User: The target is flagellar biosynthesis protein FlgN: MLALNDILNKITEMLQTLSTILQTEQQLLIENSTTNQLNDIINKKNELLIQLKLLDEKRIKLNKQFNIQPPYIENSAIATHWQLITDKTKLLANINRDNGLIIQNRMNITQQTINYLKGLNSPAIYTNNGYQQTDVILSKRAKV

The starting antibody Fv, with heavy (HC) and light (LC) chains each numbered sequentially, is: VH: QITLKESGPTLVKPTQTLTLTCTFSGFSPTPYPTTDSWIRQPPGKALEWLASIFSSGDKLYNPSLKSRLTVTKDTSKNQVVLTMTNMDPVDTATYYCARLKSVGLAYWGQGTLVTVSS VL: DIQMTQSPSSLSTSVGDRVTITCRASQDIIDDLAWYQQKPGKAPKLLIHDADTLQSGVASRFSGSGSGTDFTFTISSLQPEDVATYFCQQSFSDSLTFGQGTKLEIK

A model of the two together, with the target as the first chain:
Amino acid sequence: MLALNDILNKITEMLQTLSTILQTEQQLLIENSTTNQLNDIINKKNELLIQLKLLDEKRIKLNKQFNIQPPYIENSAIATHWQLITDKTKLLANINRDNGLIIQNRMNITQQTINYLKGLNSPAIYTNNGYQQTDVILSKRAKV
Amino acid sequence: QITLKESGPTLVKPTQTLTLTCTFSGFSPTPYPTTDSWIRQPPGKALEWLASIFSSGDKLYNPSLKSRLTVTKDTSKNQVVLTMTNMDPVDTATYYCARLKSVGLAYWGQGTLVTVSS
Amino acid sequence: DIQMTQSPSSLSTSVGDRVTITCRASQDIIDDLAWYQQKPGKAPKLLIHDADTLQSGVASRFSGSGSGTDFTFTISSLQPEDVATYFCQQSFSDSLTFGQGTKLEIK
Repeated sequence: MLALNDILNKITEMLQTLSTILQTEQQLLIENSTTNQLNDIINKKNELLIQLKLLDEKRIKLNKQFNIQPPYIENSAIATHWQLITDKTKLLANINRDNGLIIQNRMNITQQTINYLKGLNSPAIYTNNGYQQTDVILSKRAKV
Repeated sequence: QITLKESGPTLVKPTQTLTLTCTFSGFSPTPYPTTDSWIRQPPGKALEWLASIFSSGDKLYNPSLKSRLTVTKDTSKNQVVLTMTNMDPVDTATYYCARLKSVGLAYWGQGTLVTVSS
Repeated sequence: DIQMTQSPSSLSTSVGDRVTITCRASQDIIDDLAWYQQKPGKAPKLLIHDADTLQSGVASRFSGSGSGTDFTFTISSLQPEDVATYFCQQSFSDSLTFGQGTKLEIK
């Protein structure tokens, strides 16, 4: 239980850092910030996710060696801490998924804008290229 | 600045019960469970773990001494109390309290020498 | 219980020398090993946790390595203030155990 408590404490600290990273990523996406800033925060996120995976693998190894399993009801402090980690992980996974959808939407809008501009340069023979809400999307781009 | 201080008798007669108190001060609240431990060191010998108590009140005892040990926590006084029954001259040692943080036994009291003698 | 065996039991060397102390666990403890320094009449001071991670505020000449059962503590260049007894300790099991200690002296 002592070794497990140490791992859960480390995971909790890394989840707090991940929360900050995900909030920063979301702010950069809303502000339509430069690709360099967004790439930097995504790299920090991915590095932290690797470290979290390594800690979780150590937890699983401890579980096997001591024949214990979640939700760790043998120790009420550990069980409570595990529940907090589980809840925080679910929250952060939802934020990460939402940020991923924003990124995908920005990529789709960019391609639709390119296709629209290509259609303006070509004679209007065929424009079945998924033009939709272009005016609304273009008005959302950050100005510089 | 977190500090730990052991208090209690320095001289105990054989067969008596030892009661030691560890008082914590200067700590900040933490979202993690904490674990407080009692460790002793006979003169010139290795450290020996006695007992630990989680912030939840869950307890761990050294199996070889378990029948003689009780650890309790009073959160209102920021104190952890060790009771050790049936003291013997071989129990003469410096007794420490320490707090386990996520990084090992990072905080130690200064220790109190307990002599068991007739 | 997990026994921790330290080697050597004592060591005498010169200022500036490299010091190496080993600790062996009776079973696999992954990286749940700490190293402590203890001076006479003082409480132990945590130097290294998780086998190789330097505690905040500890001099960079101290280092640790190893995993599983075999662990090494190193002082890269011995200083006069490093005269002390050094202990390893495992926190893998719910029964904490310490090495017997290594007394370090200067010639």

Advisor: All structures and outcomes here are computational predictions, untested by experiment.

User: What does HC V103T do?

Advisor: This mutant ranks higher than the start and becomes the current lead. In CDR-H3, Val103 only grazes target Asp6, while Thr103 lightly meets both Asp6 and Lys10. Neighbouring HC Ser102 gains a hydrogen bond to target Lys10, although HC Pro33 and Asp58 give up contacts elsewhere. A small polar side chain may suit this charged patch better.

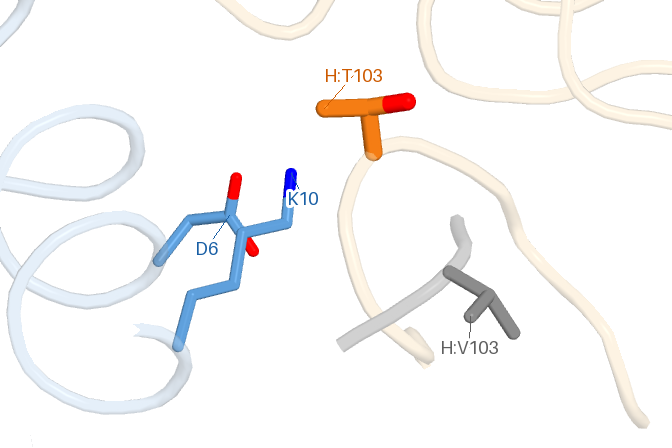
HC V103T near target Asp6 and Lys10, with the old binder overlaid on the new pose, the old side chain gray, the new one orange and target residues blue. The close-ups each come from a single predicted structure, whose polar contacts are dashed; the text follows the consensus of the predictions, so the two can differ.

User: How about HC L60I with LC D28F?

Advisor: The pair ranks far lower than the current lead. HC Leu60 rests against target Leu2, and LC Asp28 forms a salt bridge with target Lys61. Phenylalanine cannot keep that charge pairing, but the mutant has no reliably modelled binding position, so its contacts cannot explain the result.

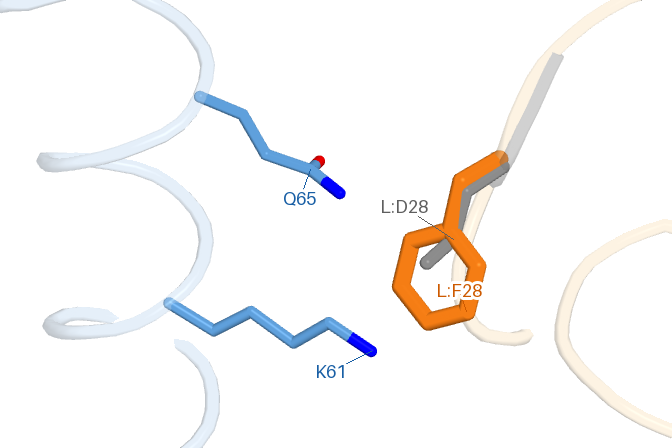
LC D28F beside target Lys61 and Gln65, with the mutant overlaid on the earlier design's pose.

User: What happens with LC D32F?

Advisor: It is predicted to bind far more tightly, and the mutation is carried forward. In CDR-L1, Asp32 pairs with target Lys58 but also sits near the like-charged Asp6. Phe32 instead lies against target Ala3, Asp6, Ile7, Lys58 and Leu62, and LC Asp28 adds a backbone hydrogen bond to target Gln65. Covering this partly nonpolar helical surface and relieving the repulsion probably outweigh the lost salt bridge.

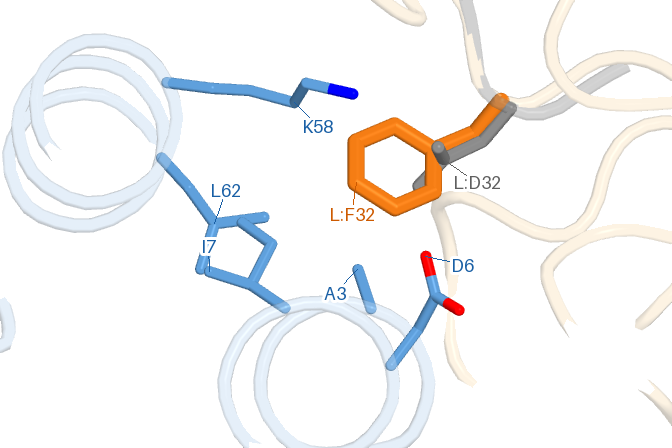
LC D32F among target Ala3, Asp6, Ile7, Lys58 and Leu62.

User: And LC I30F, in the same loop?

Advisor: This one is predicted to weaken binding. Ile30 fits against target Lys58, Lys61 and Leu62, whereas Phe30 makes no lasting contact. LC Asp28 also loses its bonds to target Lys61 and Gln65. The ring may be too bulky here, and added contacts from CDR-H1 apparently do not compensate.

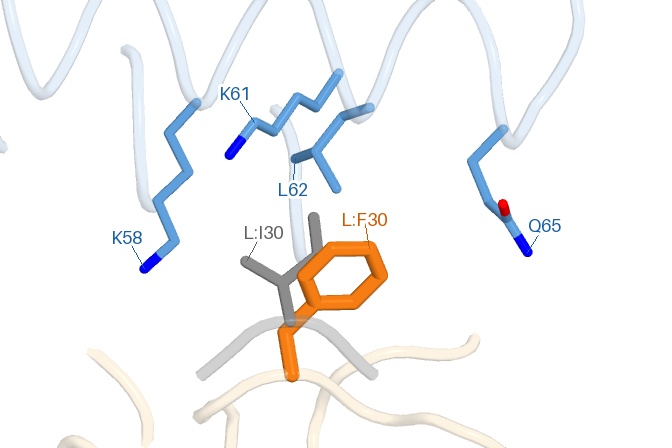
LC I30F with target Lys58, Lys61, Leu62 and Gln65.

User: How does HC F54G/L60F fare?

Advisor: It ranks lower. In CDR-H2, Phe54 covers target Met1, Leu2 and Asn5, and glycine keeps none of that. Position 60 trades contact with target Met1 for Leu2. Losing the ring at 54 is a plausible cost, though the pair does not separate the two effects.

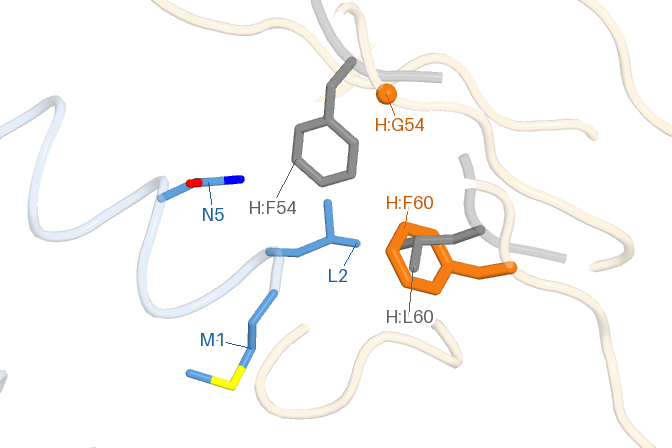
HC F54G/L60F near target Met1, Leu2 and Asn5.

User: What about LC F92G?

Advisor: The mutation is predicted to be strongly deleterious. Phe92 in CDR-L3 leans on target Gln65 and Phe66, while glycine only skims Ala3, Leu62 and Phe66. Hydrogen bonds from HC Ser102 to target Lys10 and from LC Asp94 to the target Leu2 backbone also disappear. The ring likely both buries surface and steadies the wider interface.

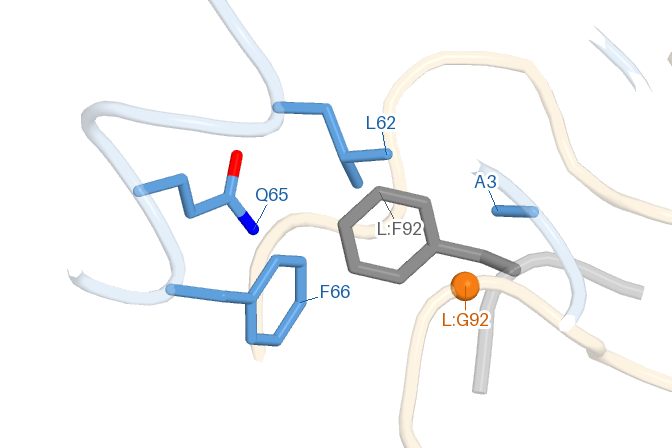
LC F92G with target Ala3, Leu62, Gln65 and Phe66.

User: What comes of HC T35V with LC D50V?

Advisor: This mutant is predicted to bind much more weakly. In CDR-H1, Val35 sits more firmly against target Leu2 than threonine does. In CDR-L2, Val50 removes a negative charge near target Asp6 but gives up the salt bridge to Lys10, leaving only glancing contacts. That bridge may be worth more than the repulsion costs, although neither mutation is assessed alone.

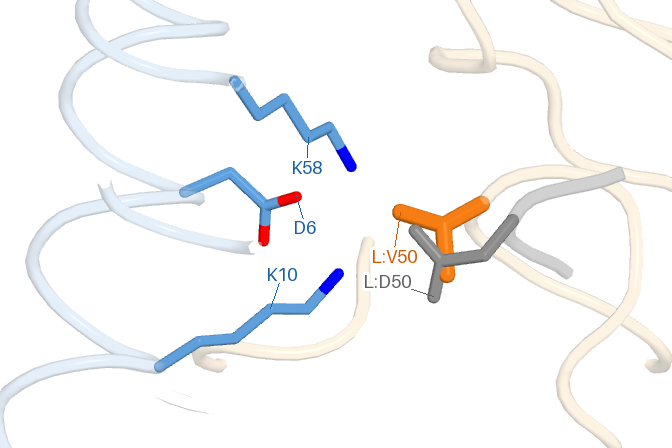
LC D50V near target Asp6, Lys10 and Lys58.

User: What is the effect of HC F54Y?

Advisor: It ranks lower than the current lead. Tyr54 stays against target Leu2 and hydrogen-bonds to its backbone, but loses phenylalanine's contacts with Met1 and Asn5. Accommodating the hydroxyl may shift the ring out of a better fit.

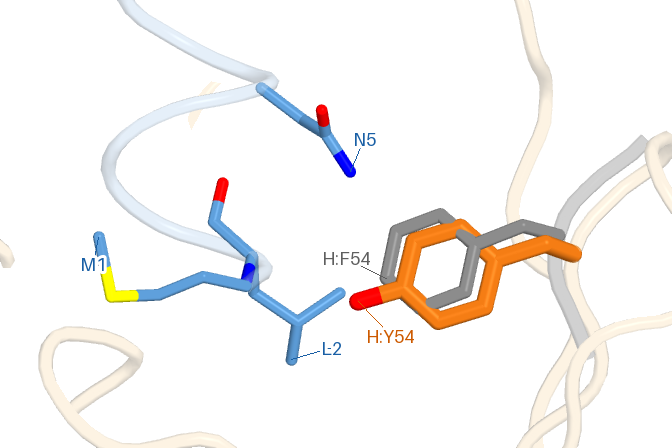
HC F54Y beside target Met1, Leu2 and Asn5.

User: And LC F92M?

Advisor: Weaker binding is predicted, though the drop is smaller than with glycine. Met92 keeps the contacts with target Gln65 and Phe66 and reaches Leu62, which LC Phe32 now loses. A flexible hydrophobic chain seems to replace the aromatic ring only in part.

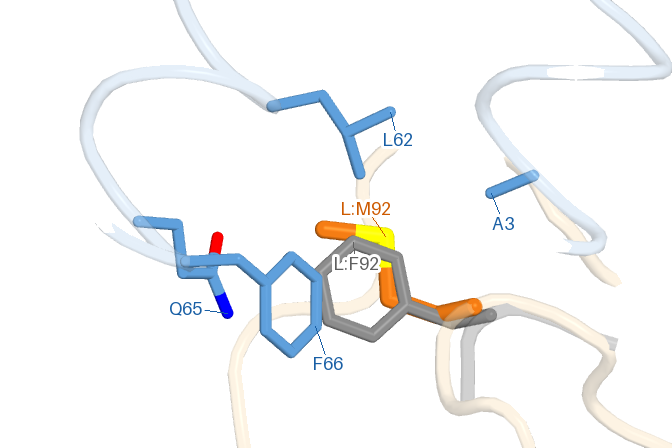
LC F92M with target Ala3, Leu62, Gln65 and Phe66.

User: Where does LC L96D rank?

Advisor: Far lower. Leu96 in CDR-L3 nestles against target Leu2, which aspartate hardly reaches. The likely penalty is lost hydrophobic contact, plus the cost of putting a charge beside a nonpolar side chain.

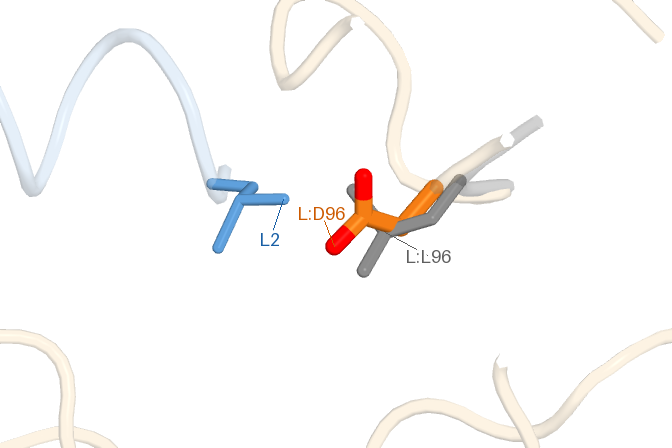
LC L96D next to target Leu2.

User: What does LC D28E/F32I do?

Advisor: It is predicted to weaken binding greatly. Glu28 retains the salt bridge to target Lys61 but not the backbone hydrogen bond to Gln65. Of the broad target patch under Phe32, isoleucine holds only Ala3, and HC Ser102 loses its bond to target Lys10. Hydrophobicity alone may be insufficient at LC position 32, though either mutation could contribute.

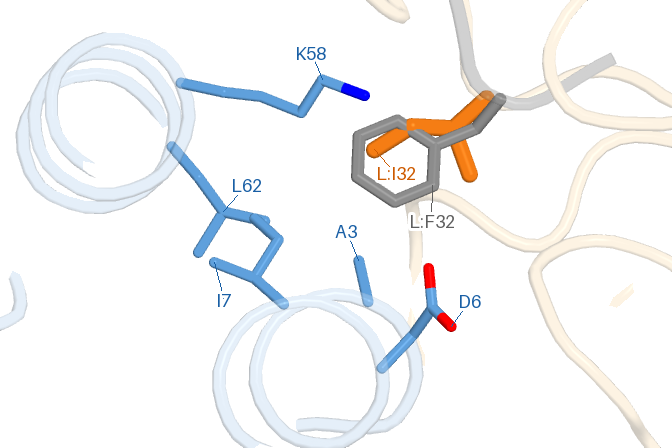
LC F32I among target Ala3, Asp6, Ile7, Lys58 and Leu62.

User: How about HC L100Y with LC S91D?

Advisor: The combination is predicted to be highly deleterious. Leu100 in CDR-H3 contacts target Leu2, whereas tyrosine finds no stable partner. In CDR-L3, Ser91 just brushes target Leu2 and Ala3; Asp91 gains a backbone-to-backbone hydrogen bond with Ala3 but brings its charge close to Asp6. HC Ser102 and LC Asp28 also lose their bonds to the target. Crowding and repulsion are both possible causes.

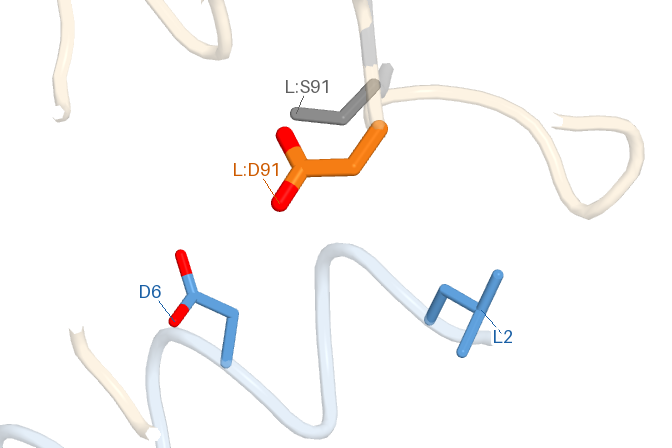
LC S91D near target Leu2 and Asp6.

User: What happens with HC P31H and LC F32H together?

Advisor: The mutant ranks lower. HC position 31 stays peripheral, exchanging faint contact with target Thr12 and Glu13 for faint contact with Gln16. LC His32 keeps target Ala3 and Asp6 but loses Ile7, Lys58 and Leu62. The smaller, more polar ring probably covers this patch less well, although the HC mutation may also matter.

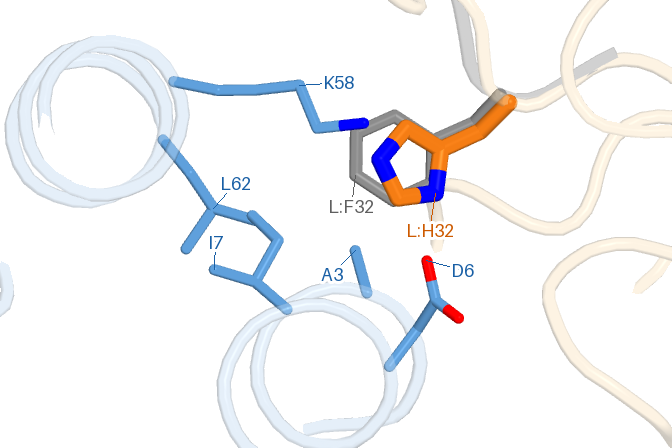
LC F32H among target Ala3, Asp6, Ile7, Lys58 and Leu62.

User: And HC Y32L/P33T?

Advisor: This pair is predicted to be beneficial and joins the current lead. In CDR-H1, Leu32 keeps tyrosine's contacts with target Asn9 and Glu13 and adds Thr12. Thr33 preserves proline's backbone hydrogen bond to target Asn9. Leucine may fit the helix better, or replacing proline may let the loop settle, but the small contact change cannot assign the credit.

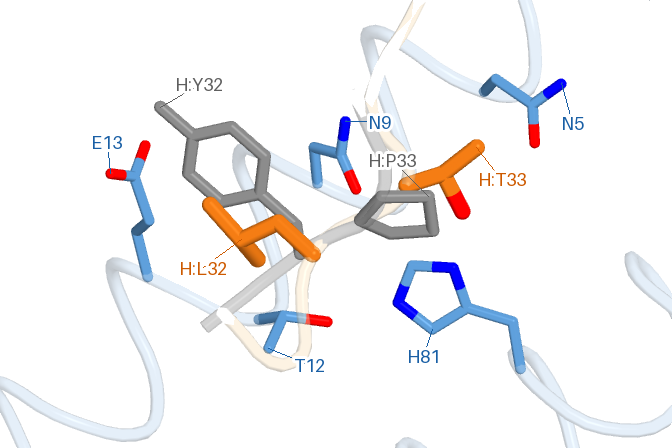
HC Y32L/P33T with target Asn5, Asn9, Thr12, Glu13 and His81.

User: Which design is best overall?

Advisor: The one carrying HC Y32L/P33T/V103T and LC D32F, which ranks far higher than the start and has a confidently modelled interface. Its sequence is: VH: QITLKESGPTLVKPTQTLTLTCTFSGFSPTPLTTTDSWIRQPPGKALEWLASIFSSGDKLYNPSLKSRLTVTKDTSKNQVVLTMTNMDPVDTATYYCARLKSTGLAYWGQGTLVTVSS VL: DIQMTQSPSSLSTSVGDRVTITCRASQDIIDFLAWYQQKPGKAPKLLIHDADTLQSGVASRFSGSGSGTDFTFTISSLQPEDVATYFCQQSFSDSLTFGQGTKLEIK

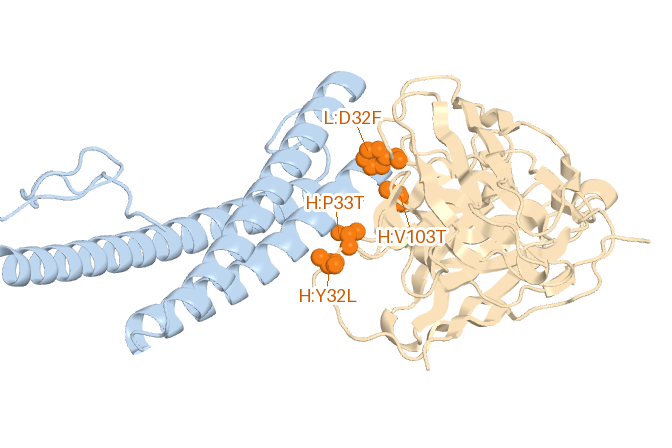
The final complex, with the target pale blue, the binder pale orange and side chains that differ from the start as orange spheres.

User: What does this target want from a binder?

Advisor: The predictions favor phenylalanine at LC 32, over target Ala3, Asp6, Ile7 and Lys58, and at LC 92, against target Leu62, Gln65 and Phe66. They also favor nonpolar side chains around target Leu2, supplied by HC Phe54, Leu60 and Leu100 and LC Leu96. LC Ile30 is preferred to a bulkier phenylalanine, and HC Leu32 with Thr33 suits the helix near target Asn9.

Around these, the favored design pairs LC Asp28, Asp31 and Asp50 with target Lys61, Lys58 and Lys10, respectively. HC Ser102, beside the small polar Thr103, also bonds to target Lys10, and LC Asp94 holds the backbone of target Met1 and Leu2.

The predictions argue against placing a charge by target Leu2, replacing the LC 92 ring or adding a hydroxyl to HC Phe54. Less certainly, because the evidence comes from paired mutations, they disfavor isoleucine or histidine at LC 32, extra negative charge near target Asp6 and giving up the salt bridge to target Lys10.